The starting design was a 67-residue minibinder that lay with its third strand in the groove of a PDZ domain-containing protein from Schistosoma.

Target sequence: MPRKYYARLCTLQKWENYSGYGFSLQATKGKVGHYISEVDQQSPAFAAGLRDGDYVVEVNGVNIVPNQHQEVVQCILKNPSKVSLLVLDPESKAYFENNSINVSKFMVDIEKVYCPAVNPFTSGQKVNGHNELGHNSI

Starting binder: NRRRAEERAERFIERIIRRYEREKGERAIYVEAEIIEDEDGDSGFYVEFEFVDENGNREIILFLRLQ

Predicted structure:
């Protein structure tokens, strides 16, 4: 049974034939918070379940909510090929805030989503011998 | 490379300007972009927009896009 309000831990990795992760990190000057925007279809971010409007709580297990945008950027850049983002959709963010619930990697009921190591949106016939989209265990 | 990152930033800027106009009725009155390179030569960009809505309210929005 899916829970109505929950955090998601989305783990992204770069694909050889894709540039970047396929998302933008957005902030408003003078306001607290960093949000996912401009998620490209068929990208590592898309495959990891990121959605426009997701609120970012942690980068690689480190809470970044109080950090300036530039500091969050440096956290993401530390590993050039992989990043894990703990995020809340808008409804979950509102619920947890309204109920004063701390969100962290230690919460019970975090949904974990991993992007595949190999881009499942290109033909697998020339890369790893697996012909089915999205089934590769890498 | 820097030239490709600049081209991607320009396309991204055009996309965001159109989206904000279409979805929020906001017009960009200032745009500045900065190219970012990491130690491995990978690139990305920052873009700063100042948008104004139909009531004259302004906001500054920052985007990071990694390549």
């Amino acid at each position: 049974m899916p829970r109505k309000y929950y955090a998601r831990l989305c783990t992204l990795q770069k694909w050889e034939n894709y540039s970047g992760y396929g998302f933008s990190l957005q902030a408003t000057k003078g306001k607290v918070g960093h949000y996912i925007s401009e998620v490209d279809q068929q990208s590592p971010a898309f495959a990891a379940g990121l959605r426009d409007g997701d609120y970012v709580v942690e980068v690689n297990g480190v809470n970044i909510v109080p950090n300036q945008h530039q500091e969050v950027v440096q956290c993401i850049l530390k590993n050039p090929s992989k990043v894990s983002l703990l995020v809340l959709d808008p409804e979950s963010k509102a619920y947890f805030e309204n109920n004063s619930i701390n969100v962290s990697k230690f919460m019970v009921d975090i949904e974990k989503v991993y992007c595949p190591a190999v881009n499942p949106f290109t033909s697998g016939q020339k890369v790893n011998g697996h012909n089915e989209l999205g089934h590769n265990s890498i | 490379n820097r030239r490709r990152a600049e081209e991607r930033a320009e396309r991204f800027i055009e996309r965001i300007i159109r989206r904000y106009e279409r979805e929020k009725g906001e017009r960009a009155i200032y745009v500045e972009a900065e190219i970012i390179e990491d130690e491995d030569g990978d690139s990305g960009f920052y873009v700063e927009f100042e948008f104004v809505d139909e009531n004259g309210n302004r906001e500054i929005i920052l985007f990071l896009r990694l390549q």

All structures and effects described here are predictions, with no binding measurements behind them.

Binder residues Ile60, Leu62 and Leu64 paired through their backbones with target Lys29, Ala27 and Leu25. Leu64 and Leu66 leaned against the target helix carrying Val73, Ile76 and Leu77. Across the groove, the binder's helix covered target Glu38, and binder Arg65 reached target Asp40. Each mutant was made from the best design so far, the parent.

## Mutant 1

Leu62→Phe with Arg65→Tyr was predicted to impair binding. Phe62 kept the strand pairing but traded target His69 for Lys29. Tyr65 still hydrogen-bonded to target Asp40, but a neutral phenol could not reproduce arginine's salt bridge.

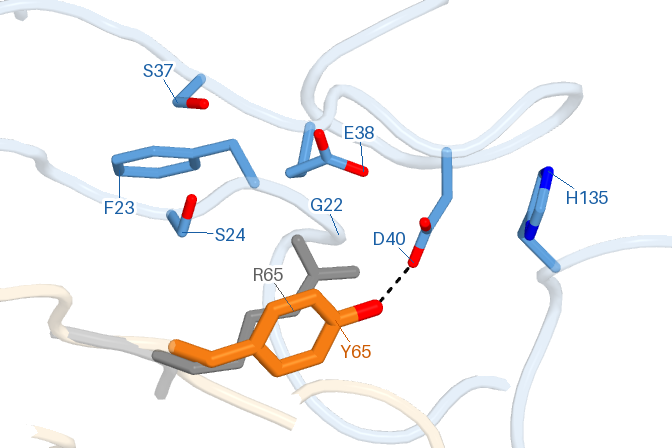
Arg65→Tyr near target Ser24, Glu38 and Asp40, with the old side chain gray, the new one orange and target residues blue. The close-ups each come from a single predicted structure, whose polar contacts are dashed; the text goes by what most predictions agree on, which may be fewer bonds.

## Mutant 2

Arg15→Lys, Tyr46→Ala and Leu62→Val left the modelled interaction about as strong. Lys15 preserved the salt bridge to target Glu38, and Val62 still touched target His69. Ala46 gave up tyrosine's contacts with the target helix, suggesting they were dispensable here.

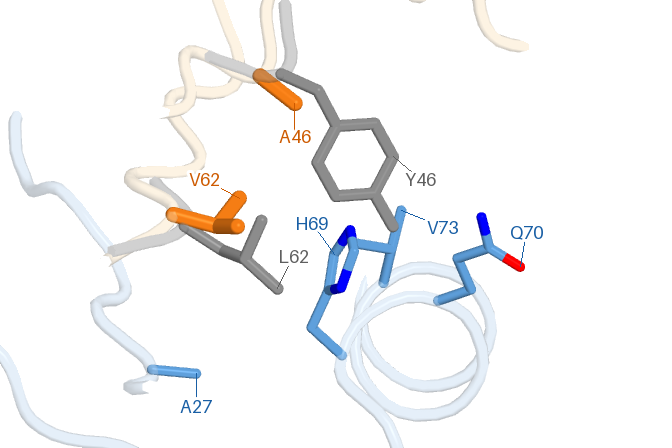
Leu62→Val and Tyr46→Ala beside target Ala27, His69, Gln70 and Val73.

## Mutant 3

With Phe12→Met, Phe63→Lys and Arg65→Glu, the binder was predicted to bind much more weakly. Lys63 found target Glu38, but Met12 lost the ring's packing on target Ser24 and Glu38. Glu65 put a negative charge beside target Asp40, probably turning attraction into repulsion.

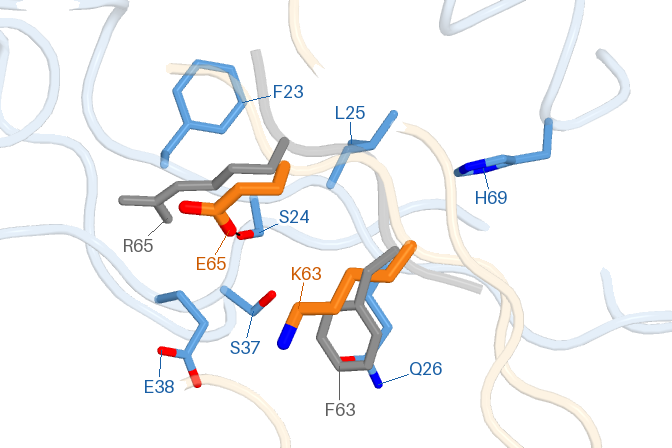
Arg65→Glu and Phe63→Lys near target Ser24, Gln26 and Glu38.

## Mutant 4

Tyr46→Arg and Arg65→Asp made binding less likely, by the model. Arg46 only grazed target Gln70. The short, acidic Asp65 retained a hydrogen bond to target Ser24 but lost those parts of arginine's network involving Glu38 and Asp40.

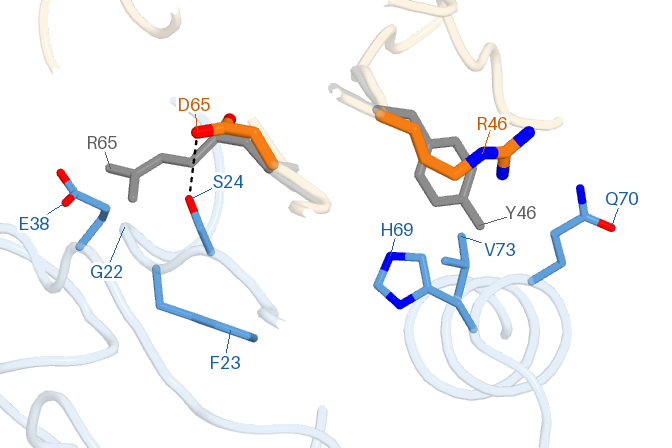
Arg65→Asp and Tyr46→Arg with target Ser24, Glu38 and Gln70.

## Mutant 5

Phe63→Trp, Leu64→Glu and Arg65→Gln made little difference to predicted binding. Gln65 shed arginine's polar contacts, while Trp63 hydrogen-bonded to target Gln26 and Ser37, and Glu64 to target His69. These gains may have offset the loss.

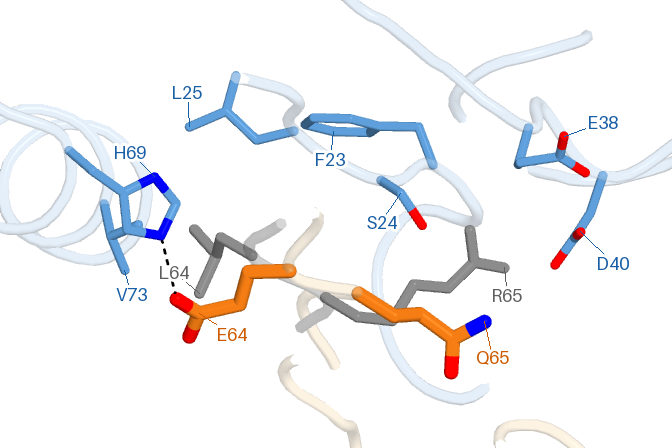
Leu64→Glu and Arg65→Gln near target Ser24, Asp40, His69 and Val73.

## Mutant 6

Leu62→Tyr with Leu64→Tyr was predicted to improve binding. Both kept their backbone pairing. Tyr62 spanned target Lys29 and His69, and Tyr64 added target Leu25 and His69 to leucine's contact with Val73. The larger rings plausibly filled the groove better, though their contributions could not be separated. This mutant became the parent.

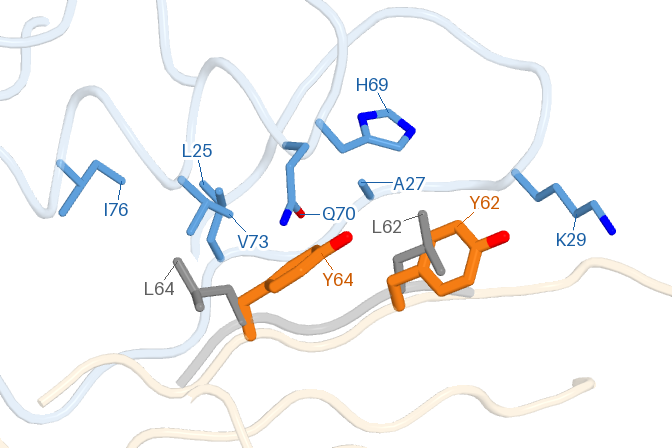
Leu64→Tyr and Leu62→Tyr among target Leu25, Lys29, His69 and Val73.

## Mutant 7

The modelled interaction got much weaker with Ile60→Trp, Arg65→Gln and Leu66→Trp. Trp60 made the same contacts as isoleucine, and Gln65 lost the salt bridge to target Asp40. Trp66 reached further, to target Phe23 and Leu25, but binder Tyr64 came off that same leucine, which may indicate crowding.

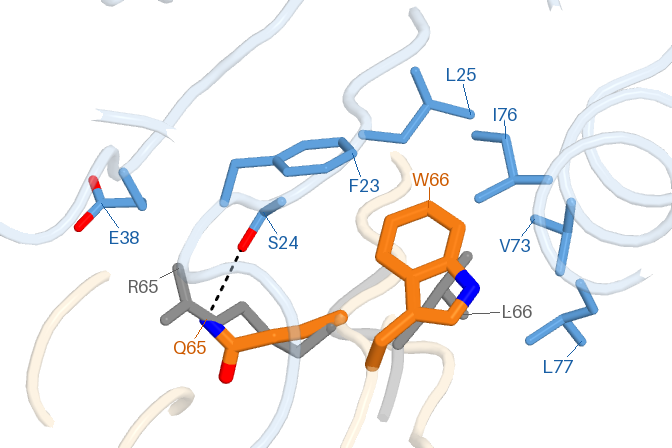
Leu66→Trp and Arg65→Gln near target Phe23, Ser24, Leu25 and Ile76.

## Mutant 8

Arg15→Tyr, Arg19→Ile and Tyr64→Phe were predicted to bind about as tightly as the parent. Both arginines' salt bridges to target Glu38 disappeared, although Tyr15 packed there. Phe64 exchanged target His69 for Leu77, and binder Tyr46 gained packing on the same helix, perhaps compensating.

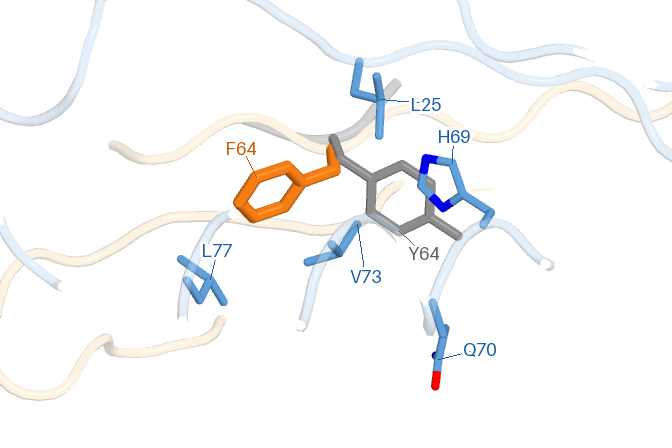
Tyr64→Phe beside target Leu25, His69, Val73 and Leu77.

## Mutant 9

Glu59→Ile and Leu66→Val weakened the modelled interaction. Ile59 could not keep glutamate's salt bridge to target Lys31. The shorter Val66 left target Val73, Ile76 and Leu77 for Tyr21 and Phe23, and even new backbone hydrogen bonds there apparently did not cover the losses.

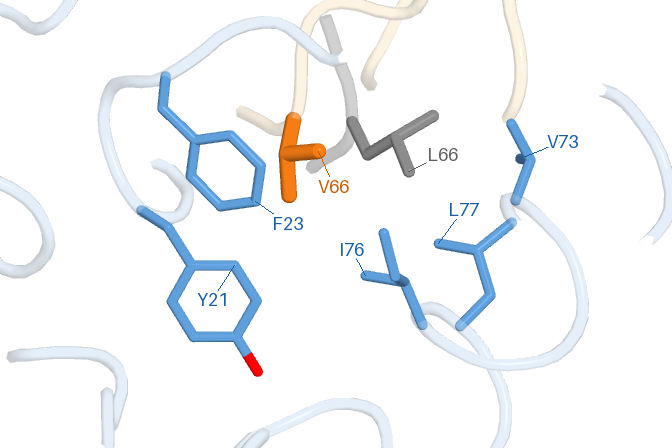
Leu66→Val with target Tyr21, Phe23, Ile76 and Leu77.

## Mutant 10

Combining Phe12→Tyr, Tyr20→Phe and Tyr64→Ile gave a binder predicted to bind more tightly. Tyr12 kept the packing on target Glu38 and added a hydrogen bond to target Ser24, a natural use of its hydroxyl. Phe20 gave up only marginal contacts. Ile64 left target Leu25 but still covered His69 and Val73, and binder Glu48 gained a salt bridge to target Lys29. All three substitutions passed into the new parent.

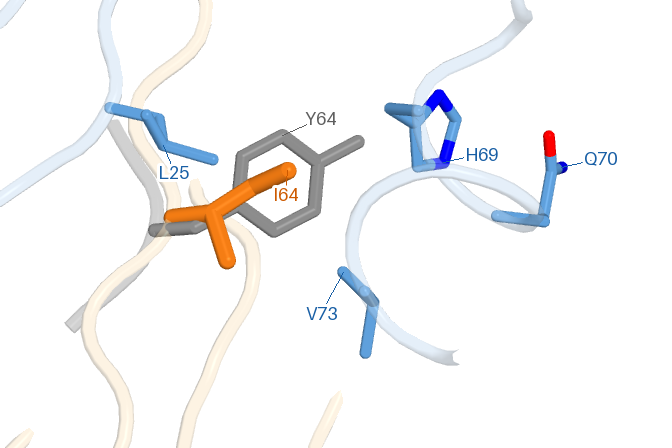
Tyr64→Ile beside target Leu25, His69 and Val73.

## Mutant 11

Ile16→Val with Phe63→Ile was less likely to bind, by the model. Both side chains shrank: Val16 largely withdrew from target Glu38, and Ile63 held target Gln26 but no longer reached Ser37. Binder Tyr62 also lost a hydrogen bond to target His34, so the effect may have spread along the strand.

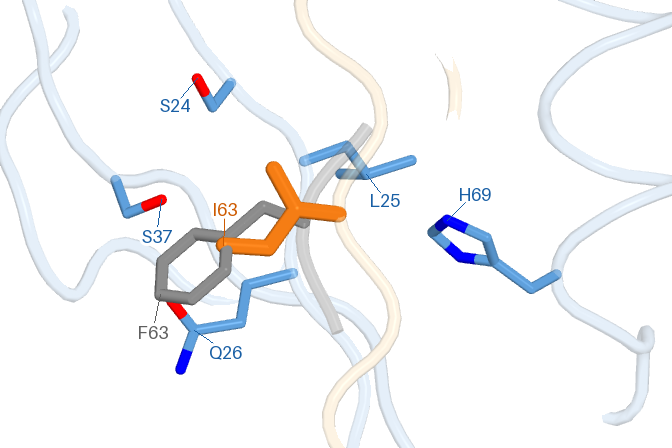
Phe63→Ile near target Gln26 and Ser37.

## Mutant 12

Ile16→Lys, Asp40→Glu and Tyr46→Phe were predicted to impair binding severely. Lys16 replaced packing on target Glu38 with a salt bridge, binder Glu40 settled against target Pro80, and Phe46 stayed on target His69. Salt bridges from binder Arg15 to target Asp40 and binder Glu48 to target Lys29 vanished, but the contacts hardly explain so large a drop.

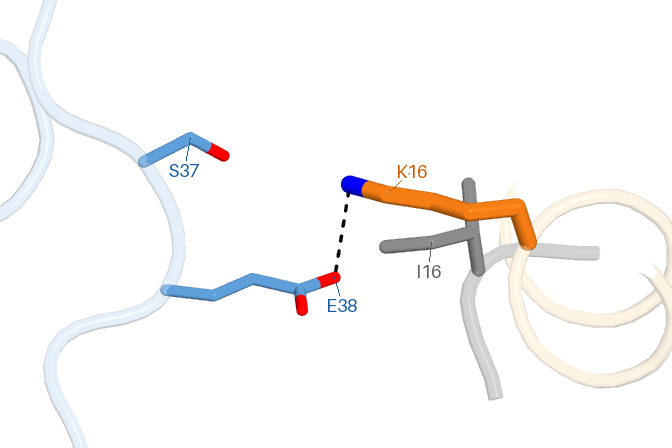
Ile16→Lys beside target Ser37 and Glu38.

## Mutant 13

Tyr12→Gln and Tyr62→Phe reduced the modelled likelihood of binding. Gln12 made no lasting contact where tyrosine had engaged target Ser24 and Glu38. Lacking a hydroxyl, Phe62 lost the hydrogen bond to target His34 and packed on Lys29 instead, while retaining His69.

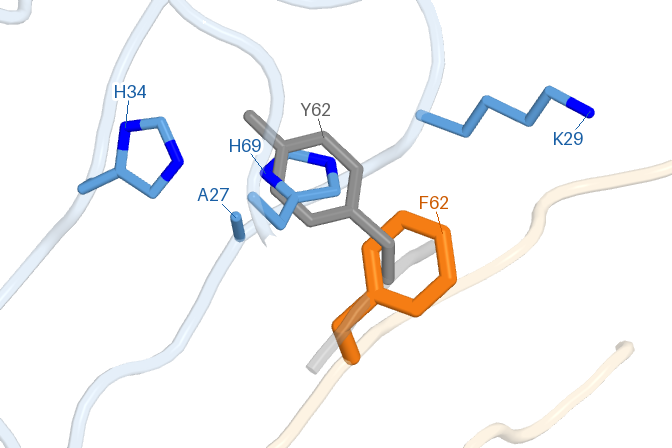
Tyr62→Phe among target Ala27, Lys29, His34 and His69.

## Mutant 14

Predicted binding was essentially unchanged by Asn1→Ser, Arg3→Glu and Gln67→Asn. The first two positions had no steady hold on the target before or after. Asn67 lost a hydrogen bond to target Ser19 but kept its backbone bond to target Lys14, which needs no particular side chain.

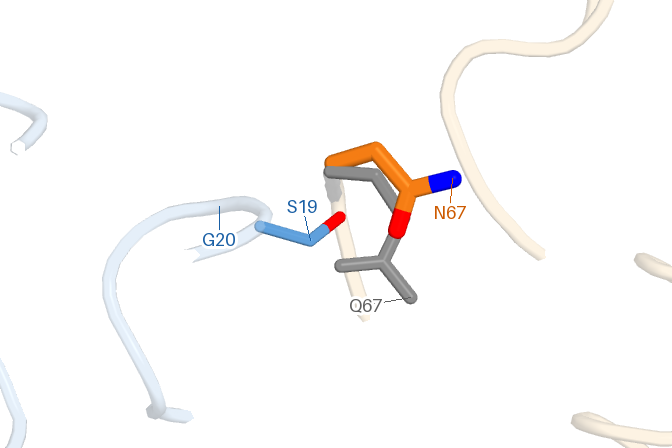
Gln67→Asn near target Ser19 and Gly20.

## Mutant 15

The binder carrying Tyr12→Phe and Phe63→Met was predicted to bind more weakly. Phe12 still packed on target Glu38 but could not hydrogen-bond to Ser24. Met63, like isoleucine earlier, touched target Gln26 without Ser37, suggesting that a broad ring spans this surface better.

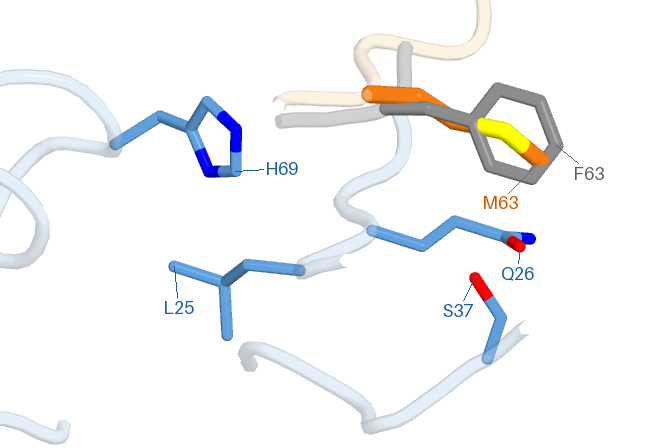
Phe63→Met near target Gln26 and Ser37.

## Mutant 16

Tyr12→Phe, Tyr62→Phe and Ile64→Tyr together weakened the modelled interaction. Removing the hydroxyls at 12 and 62 cost the hydrogen bonds to target Ser24 and His34. Tyr64 kept target Val73 but lost His69, which it had reached in mutant 6, so its fit probably depended on its neighbours.

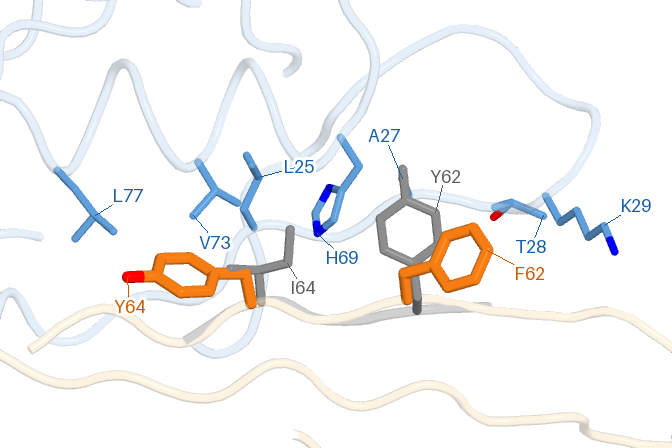
Tyr62→Phe and Ile64→Tyr with target Ala27, Lys29, His69 and Val73.

## Mutant 17

Tyr12→Arg with Ile64→Met was far less likely to bind, by the model. Arg12 formed salt bridges with target Glu38 and Asp40, but binder Arg15 lost those same partners, as though the arginines competed. Tyrosine's bond to target Ser24 was gone, and Met64 held target Val73 without His69.

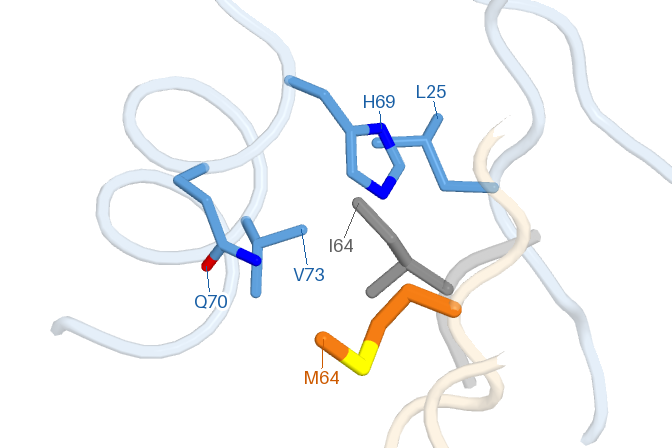
Ile64→Met beside target Leu25, His69 and Val73.

## Mutant 18

Asp40→Glu and Glu48→Asn were predicted to impair binding. Binder residue 40 went from brushing target Pro80 to no steady contact. The shorter, neutral Asn48 lost both packing and salt bridge with target Lys29, the likelier cause, though neither substitution was tried alone.

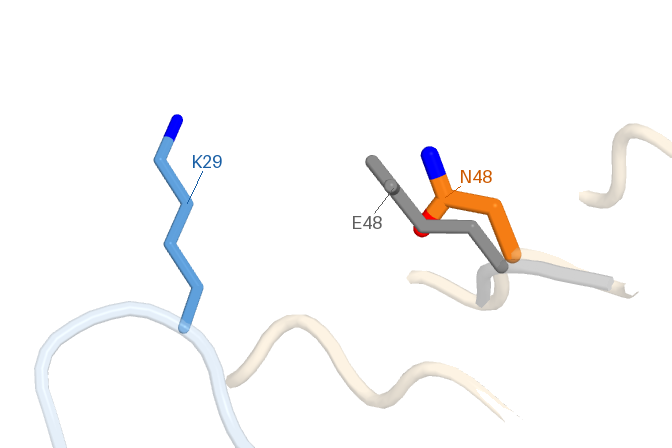
Glu48→Asn near target Lys29.

## What the target wants

The best design overall was mutant 10, which had a confidently predicted interface and differed from the start by Phe12→Tyr, Tyr20→Phe, Leu62→Tyr and Leu64→Ile.

Final binder: NRRRAEERAERYIERIIRRFEREKGERAIYVEAEIIEDEDGDSGFYVEFEFVDENGNREIIYFIRLQ

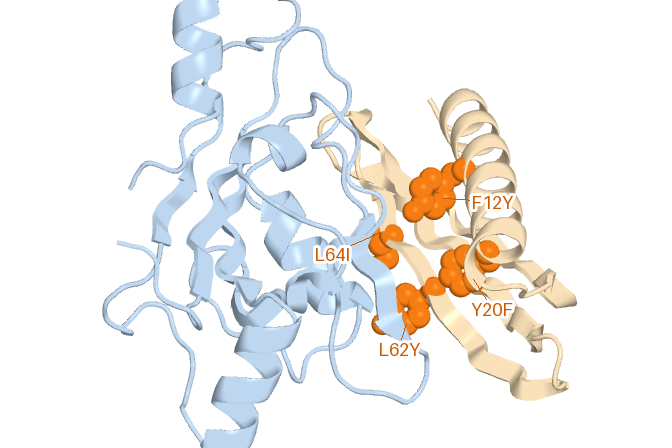
The final complex, with the target pale blue, the binder pale orange and side chains that differ from the start as orange spheres.

Because substitutions always came in groups, individual preferences remain inferences. The predictions favor a strand paired with the target through binder positions 60, 62 and 64. Along it, they favor tyrosine at 62 for target His34 and His69, an aromatic ring at 63 over target Gln26 and Ser37, and leucine at 66 against the target helix. Position 64 accepted varied side chains, with isoleucine on target His69 and Val73 in the best design.

Around the groove, they favor Tyr12 bonded to target Ser24, Ile16 packed on target Glu38, Arg65 paired with target Asp40 and Glu48 paired with target Lys29. They argue against acids at 65, non-aromatic residues at 12 or 63, phenylalanine at 62, and valine or tryptophan at 66. Extra positive charge near target Glu38, at binder positions 12, 16 or 63, also looks worth avoiding: each such mutant formed a new salt bridge yet was predicted to bind much more weakly.